The starting design is a nanobody that sits against a helix, a loop and a neighbouring strand of its target, a stress-response A/B barrel domain-containing protein. All structures and binding outcomes described here are computed predictions, and none has been measured experimentally.

Target sequence: MIKHIVMWKLKENDKDNDKFENAKTIKNKLESLNGVIPEIKYIEVGVNSEKFENNYDVVLVSEFDSFEDLDIYQKHPEHVKVGKFVKSVAEIRTAVDYEF

Starting nanobody sequence: QVQLVESGGGVVQPGRSLRLSCAASGFTFRDNQMGWYRQAPGKQRELVASILPRSDDTYYADSVKGRFTISRDNSKNTMYLQMNSLKPEDTAVYYCAKIARERGGRNENVWGQGTQVTVSS

The predicted pose of the binder on its target:
């Protein structure tokens, strides 16, 4: 199986951005893909509960049967829609993908 | 035992409304993702709407967005689908589901028996 872990640092608060609300929105949009994209075998999104400047704001922990299924997930139209929102509110994205 | 019982299906004319209900038992209702799927003849079962555990945030397929509303009453362990402005393309068997979320590749939904919705002139 494949573990797909992604962390984001979000844009800072200003008149157009609420970092905490954006983190909650990312959580809800990504977790709602469960049942939509059958290749997702597990999905969980965590919002950082502490507001230290060095912590990342959001983590995705997800599982797939194969790297092929991970690719299908990433290219899925519903995932692409969520990705557009994430891009609009995120500054930094980092990821680890591994077999387990 | 998990049980899901759908009701409220029927035959209606285009443009009319129906409200589906799903009575749930045998699990902690508010802690689970719930959803409505549908299956038209010769097609695969598709997710129509879902509601996340605890937050009650909702998802809708593009084909029903703006017309259908999913909700739940945790005090009655009941999920609803309000279907407005029905179209012939909405004709299907509608299934209530407890949507699985398990680590380690065990991902099996629990299904109700389904309720028929037919939209025709």
């Amino acid at each position: 199986m494949i573990k797909h872990i992604v962390m984001w640092k979000l844009k800072e608060n200003d008149k157009d951005n609420d970092k905490f609300e954006n983190a909650k929105t990312i959580k809800n949009k990504l977790e709602s893909l469960n049942g939509v994209i059958p290749e997702i075998k597990y999905i969980e999104v965590g919002v950082n509960s502490e507001k230290f400047e060095n912590n990342y704001d959001v983590v995705l922990v997800s599982e797939f049967d194969s790297f092929e299924d991970l690719d299908i997930y990433q290219k899925h139209p519903e995932h692409v829609k969520v990705g557009k929102f994430v891009k609009s509110v995120a500054e930094i994205r980092t990821a680890v993908d591994y077999e387990f | 035992q998990v049980q899901l019982v759908e009701s409220g299906g029927g035959v209606v004319q285009p443009g009319r409304s129906l409200r589906l209900s799903c009575a749930a038992s045998g699990f902690t209702f508010r802690d689970n993702q719930m959803g409505w799927y549908r299956q038209a003849p010769g097609k695969q079962r598709e997710l129509v709407a879902s509601i996340l555990p605890r937050s009650d945030d909702t998802y809708y397929a593009d084909s029903v967005k703006g017309r259908f509303t999913i909700s739940r009453d945790n005090s009655k362990n009941t999920m609803y689908l309000q279907m407005n402005s029905l179209k012939p393309e909405d004709t299907a068997v509608y299934y209530c589901a407890k949507i699985a979320r398990e680590r380690g590749g065990r991902n099996e939904n629990v299904w109700g028996q389904g309720t028929q919705v037919t939209v025709s002139s």

Residues are numbered sequentially along each chain, not by an antibody scheme. The binder's CDR2 lies against the target helix that carries Asn28 and Glu31. Gln33 of CDR1 and the framework residues Tyr37 and Leu47 meet the target loop from Asn34 to Val36. CDR3 also contacts target Asn34, follows the target from Ile40 to Glu44, and reaches its Glu63. Each design below is made from the best one so far, called the incumbent, and is compared with it.

The first design carries Y59F in CDR2, a swap predicted to be neutral. Binder Tyr59 rests against target Val36 and Glu78, and phenylalanine keeps both contacts while also touching Ser32. The ring therefore seems sufficient here, with the hydroxyl adding little. The starting design remains the incumbent.

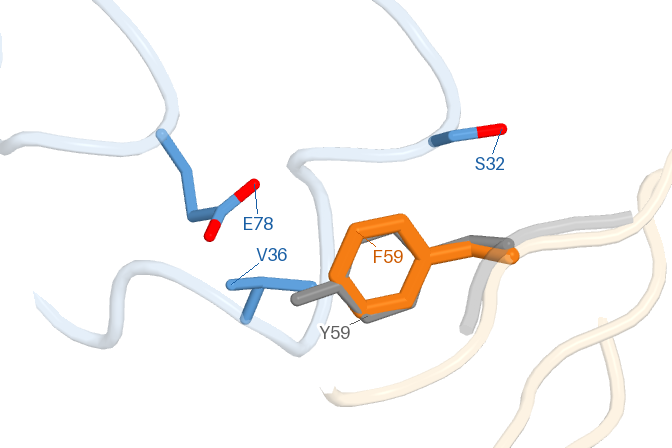
Y59F with target Ser32, Val36 and Glu78; in the close-ups, the old side chain is gray, the new one orange and the target residues blue. Here and below, any dashes link polar atoms that lie close in one sampled model; the text goes by what most predictions agree on, which may be fewer bonds.

With D57N, also in CDR2, predicted affinity is essentially unchanged. Binder Asp57 lies against target Asn28 and hydrogen-bonds to it, whereas the similarly sized asparagine keeps the contact without the bond. Neither that bond nor the negative charge appears to matter much, and the swap is not carried forward.

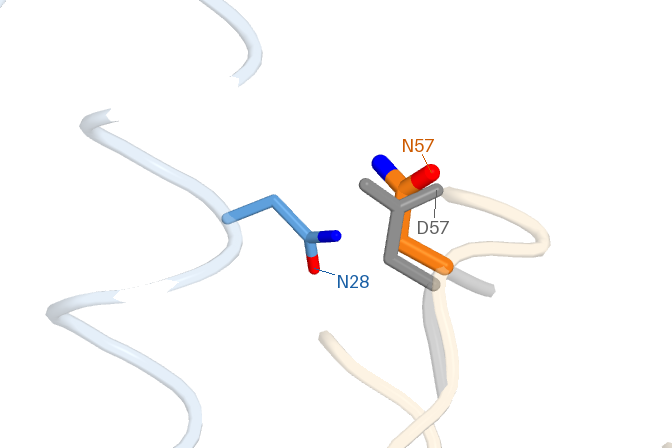
D57N beside target Asn28.

The CDR3 pair R101D+N107E is predicted to be severely damaging. In the incumbent, Arg101 forms a salt bridge with target Glu31, lies against Tyr42 and Glu44, and hydrogen-bonds to the backbone of Ile43. Binder Asn107 bonds to the backbone of target Ile40 and contacts Lys41. The variant cannot be placed reliably on the target. Adding carboxylates near an already acidic patch plausibly causes repulsion, although the effects of the two swaps cannot be separated.

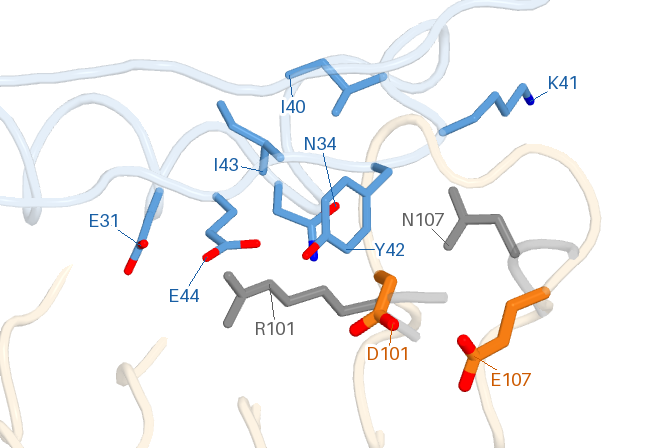
R101D+N107E laid onto the earlier design's pose, with target Glu31, Asn34 and Ile40 to Glu44.

L52I, in CDR2, scores far below the incumbent. Binder Leu52 fits against Asn28 and Glu31 on the target helix, and with isoleucine no dependable binding arrangement emerges. The two residues have the same size and similar hydrophobicity, which points to shape as the cause: isoleucine branches next to the backbone and may be unable to occupy the same space.

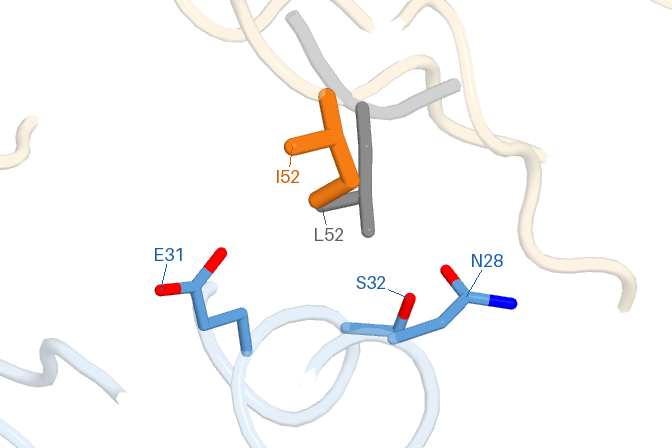
L52I with target Asn28, Glu31 and Ser32.

Predicted affinity decreases sharply with I99H in CDR3. Binder Ile99 provides a nonpolar surface for target Asn34, while the histidine variant has no well-defined position on the target. A flat, polar ring may sit poorly beside this asparagine, which is also held by hydrogen bonds from binder Gln33 and the backbone of Ala100.

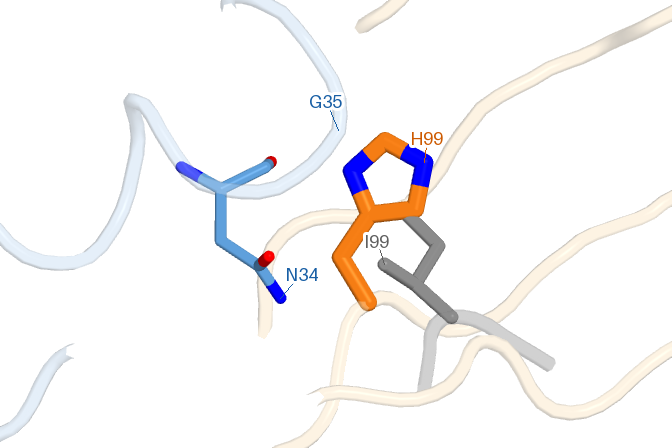
I99H beside target Asn34 and Gly35.

The next design, L52Y, is predicted to be strongly deleterious. Leucine's contacts with target Asn28 and Glu31 give way to a complex too uncertain to interpret. Tyrosine may be too bulky for the space against the helix. Taken with the isoleucine result, this suggests a site that is selective about side-chain shape.

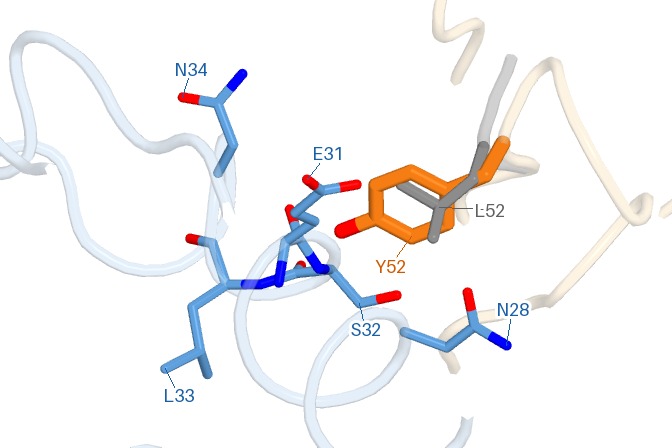
L52Y laid onto the earlier design's pose, with target Asn28 and Glu31 to Asn34.

R54K+E102R is predicted to be advantageous. Binder position 54, in CDR2, makes no lasting contact with the target as either arginine or lysine. In CDR3, Glu102 only grazes target Lys41 and Tyr42, whereas Arg102 lies against Tyr42 and forms a salt bridge with Glu63.

The neighbouring residues rearrange as well. Binder Arg103 leaves target Tyr42, gains hydrogen bonds to Asn34 and the Ile40 backbone, and pairs its own backbone with that of Lys41. Binder Arg101 loses its salt bridge to target Glu31. The contacts suggest that the charge reversal at 102 suits this surface, but this design does not separate it from R54K. Both swaps pass into the new incumbent.

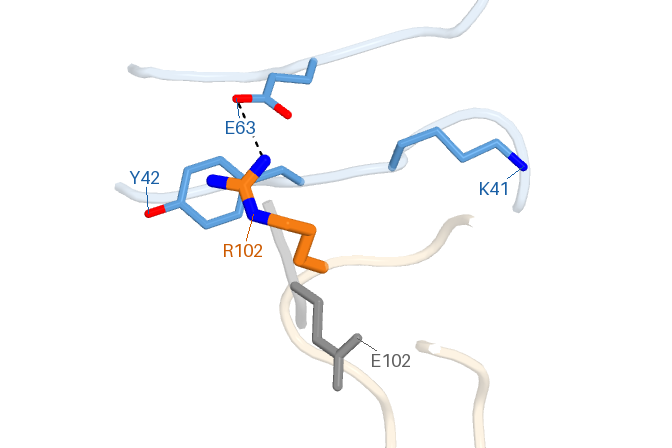
E102R with target Lys41, Tyr42 and Glu63.

Q33T+Y59H scores far below this incumbent. Binder Gln33 hydrogen-bonds to both the side chain and the backbone of target Asn34, and binder Tyr59 here rests on target Ser32 and Val36. The variant settles into no trustworthy pose. Threonine may be too short to reproduce the glutamine's bonds, and histidine is smaller and more polar than the phenylalanine tolerated earlier. Either swap, or both, could be responsible.

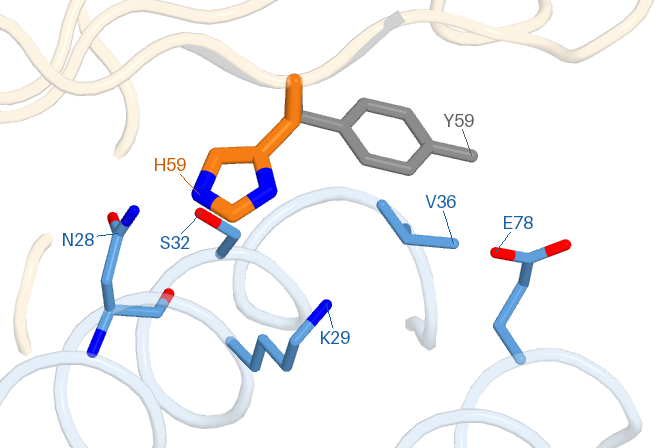
Y59H laid onto the earlier design's pose, with target Asn28, Lys29, Ser32, Val36 and Glu78.

With I99L, predicted affinity increases. The local contacts do not explain why, since Ile99 sits against target Asn34 and Leu99 only brushes Asn34 and Gly35. Further along CDR3, Arg103 trades its hydrogen bond to target Asn34 for one to the Pro38 backbone, and comes near the like charge of Lys41. Leucine may let the binder loop settle somewhat differently. This design becomes the incumbent.

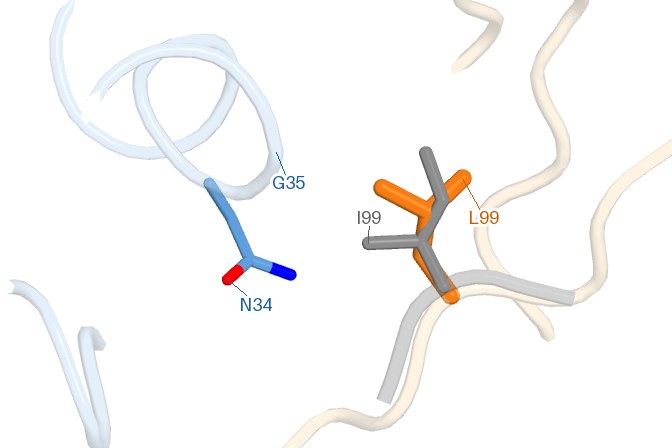
I99L beside target Asn34 and Gly35.

R102V is predicted to be very harmful. Valine, short and uncharged, cannot form arginine's salt bridge to target Glu63 and makes only glancing contact with Lys41 and Tyr42. Binder Arg103 also loses its bonds to the backbone of target Pro38 and Ile40, and binder Arg101 loses a salt bridge to target Glu44.

Some contacts of the starting design return, including hydrogen bonds from binder Arg101 to the target's Ile43 backbone and from the binder's Gly104 backbone to target Glu63, but they evidently do not compensate. This single swap supports the view that Arg102 both engages the target and helps position its neighbours.

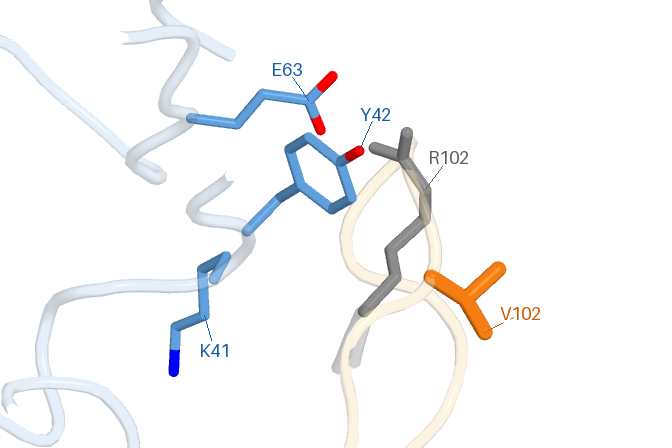
R102V with target Lys41, Tyr42 and Glu63.

R103P brings a large decrease in predicted affinity. Binder Arg103 hydrogen-bonds to the backbone of target Pro38 and Ile40, lies along Lys41 and pairs with it backbone to backbone. Proline keeps no stable contact, and the salt bridge from binder Arg101 to target Glu44 disappears too. Lacking both a backbone NH and a side-chain donor, proline has little to offer exposed carbonyls, and its ring may also distort CDR3.

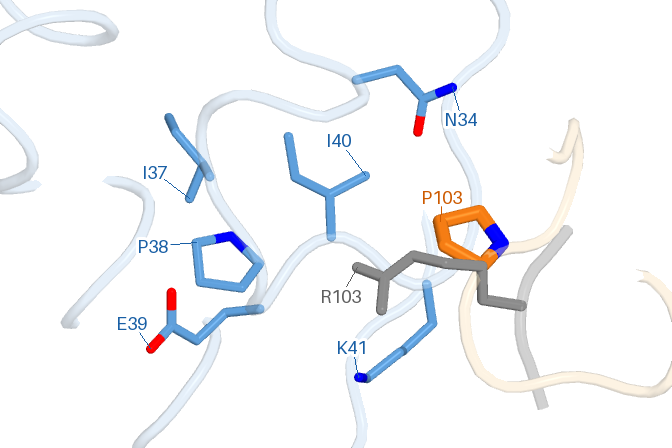
R103P with target Asn34 and Ile37 to Lys41.

The combination L52F+R102E is predicted to be highly deleterious, and it yields no reliable bound structure. It replaces the leucine that fits against target Asn28 and Glu31 with a larger ring, and puts a negative charge where arginine paired with target Glu63. Earlier designs give reason to suspect both swaps, so the loss cannot be assigned to either alone.

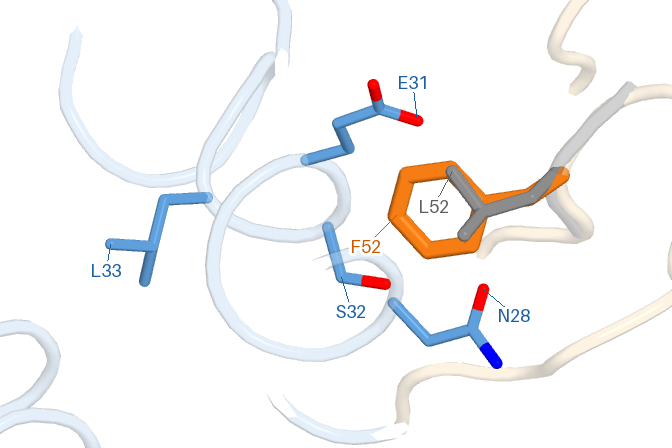
L52F laid onto the earlier design's pose, with target Asn28, Glu31, Ser32 and Leu33.

A100N+R102Y scores far below the incumbent. Binder Ala100 hydrogen-bonds through its backbone to target Asn34, while binder Arg102 engages target Tyr42 and Glu63. The variant's placement is too uncertain to show what replaces these contacts. Tyrosine cannot supply the salt bridge, and a larger side chain at 100 might disturb the backbone bond, but their separate contributions are unknown.

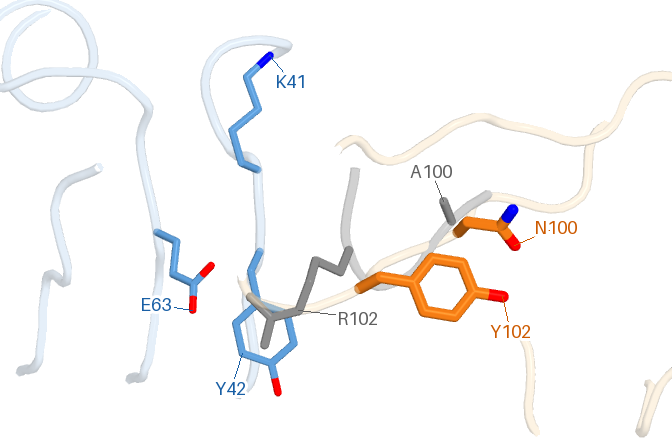
A100N+R102Y with target Lys41, Tyr42 and Glu63.

D57Y, in CDR2, is predicted to be beneficial. In the incumbent, Asp57 touches only target Asn28, whereas Tyr57 spreads across Asn28, Lys29 and Ser32. Binder Ser55 also gains a hydrogen bond to target Asn28. Because removing the charge with asparagine was neutral earlier, the gain probably comes from the ring covering more of the helix. Even a polar surface can offer room for aromatic packing. The swap is retained in the new incumbent.

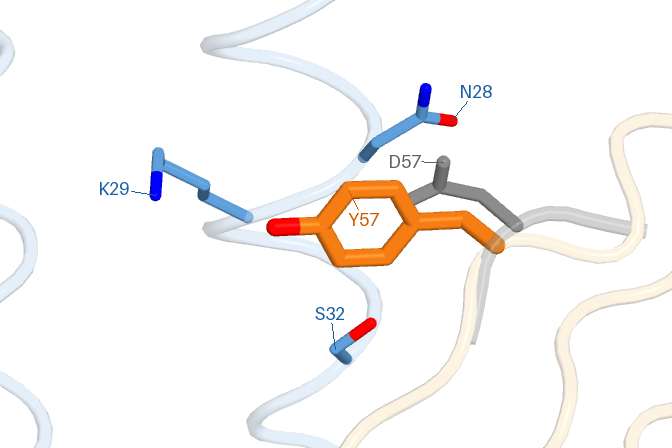
D57Y with target Asn28, Lys29 and Ser32.

L99I, which restores the starting residue, is predicted to be harmless, with no clear gain either. Isoleucine again sits against target Asn34, and binder Arg103 shifts its hydrogen bond from target Pro38 back to Asn34, moving away from the charge of Lys41. The two arrangements appear comparable in this background, so leucine's earlier advantage may depend on context. The incumbent keeps Leu99.

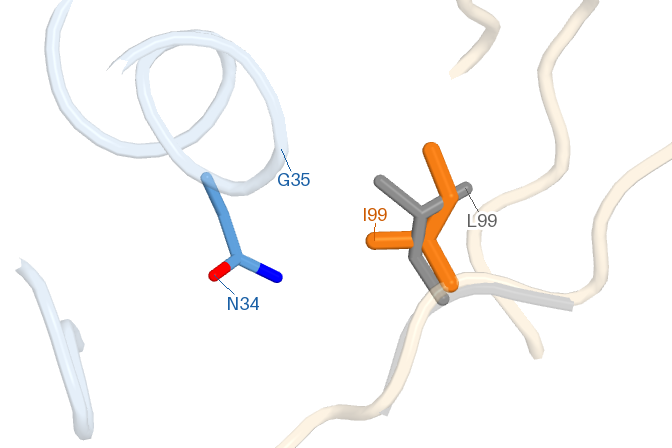
L99I beside target Asn34 and Gly35.

Predicted affinity decreases steeply with Y57N. Asparagine still touches target Asn28 but no longer reaches Lys29 or Ser32. This agrees with the neutral result for D57N: both short side chains cover little of the helix, so asparagine seems costly only when it replaces a residue that covers more.

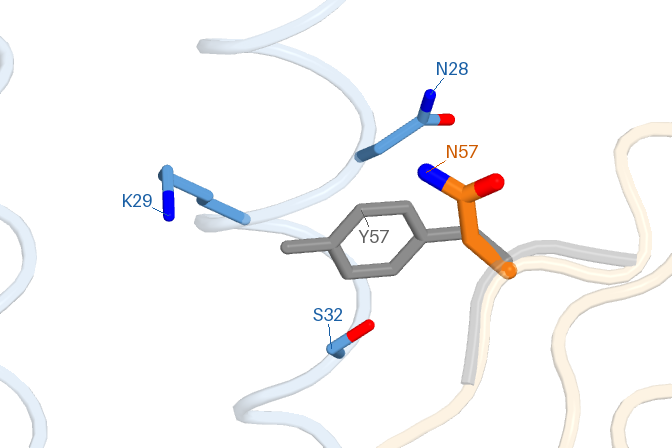
Y57N with target Asn28, Lys29 and Ser32.

The best design of the series is therefore R54K+D57Y+I99L+E102R. It scores far above the starting design, and its interface is predicted with confidence.

Final nanobody sequence: QVQLVESGGGVVQPGRSLRLSCAASGFTFRDNQMGWYRQAPGKQRELVASILPKSDYTYYADSVKGRFTISRDNSKNTMYLQMNSLKPEDTAVYYCAKLARRRGGRNENVWGQGTQVTVSS

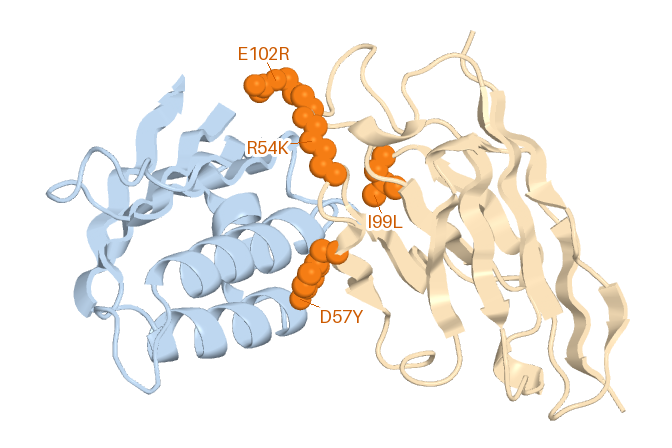
The whole final complex, with the target in pale blue, the binder in pale orange and the side chains that differ from the start as orange spheres.

The predictions favor a binder that fits the target's helix, loop and strand together. Against the helix, they favor leucine at binder position 52 and a broad ring, tyrosine, at 57, with Ser55 hydrogen-bonding alongside. Position 59 accepts tyrosine or phenylalanine. Around target Asn34, the favored designs keep hydrogen bonds from binder Gln33 and the Ala100 backbone, although neither position is varied alone, and have an aliphatic leucine or isoleucine at 99. The framework contacts of binder Tyr37, Leu47 and Asp62 persist but are untested. Along the strand and the loop leading into it, the predictions favor arginine at binder position 102, to reach target Tyr42 and Glu63, and at 103, to bond to the target backbone.

The swaps to avoid, on these predictions, are isoleucine or tyrosine at 52, a return to a short polar side chain at 57, histidine at 99, valine at 102 and proline at 103. Designs that add acidic residues to CDR3 also fare poorly, though always with more than one swap at once, in keeping with a glutamate-bearing target surface that is expected to prefer positive charge and hydrogen-bond donors.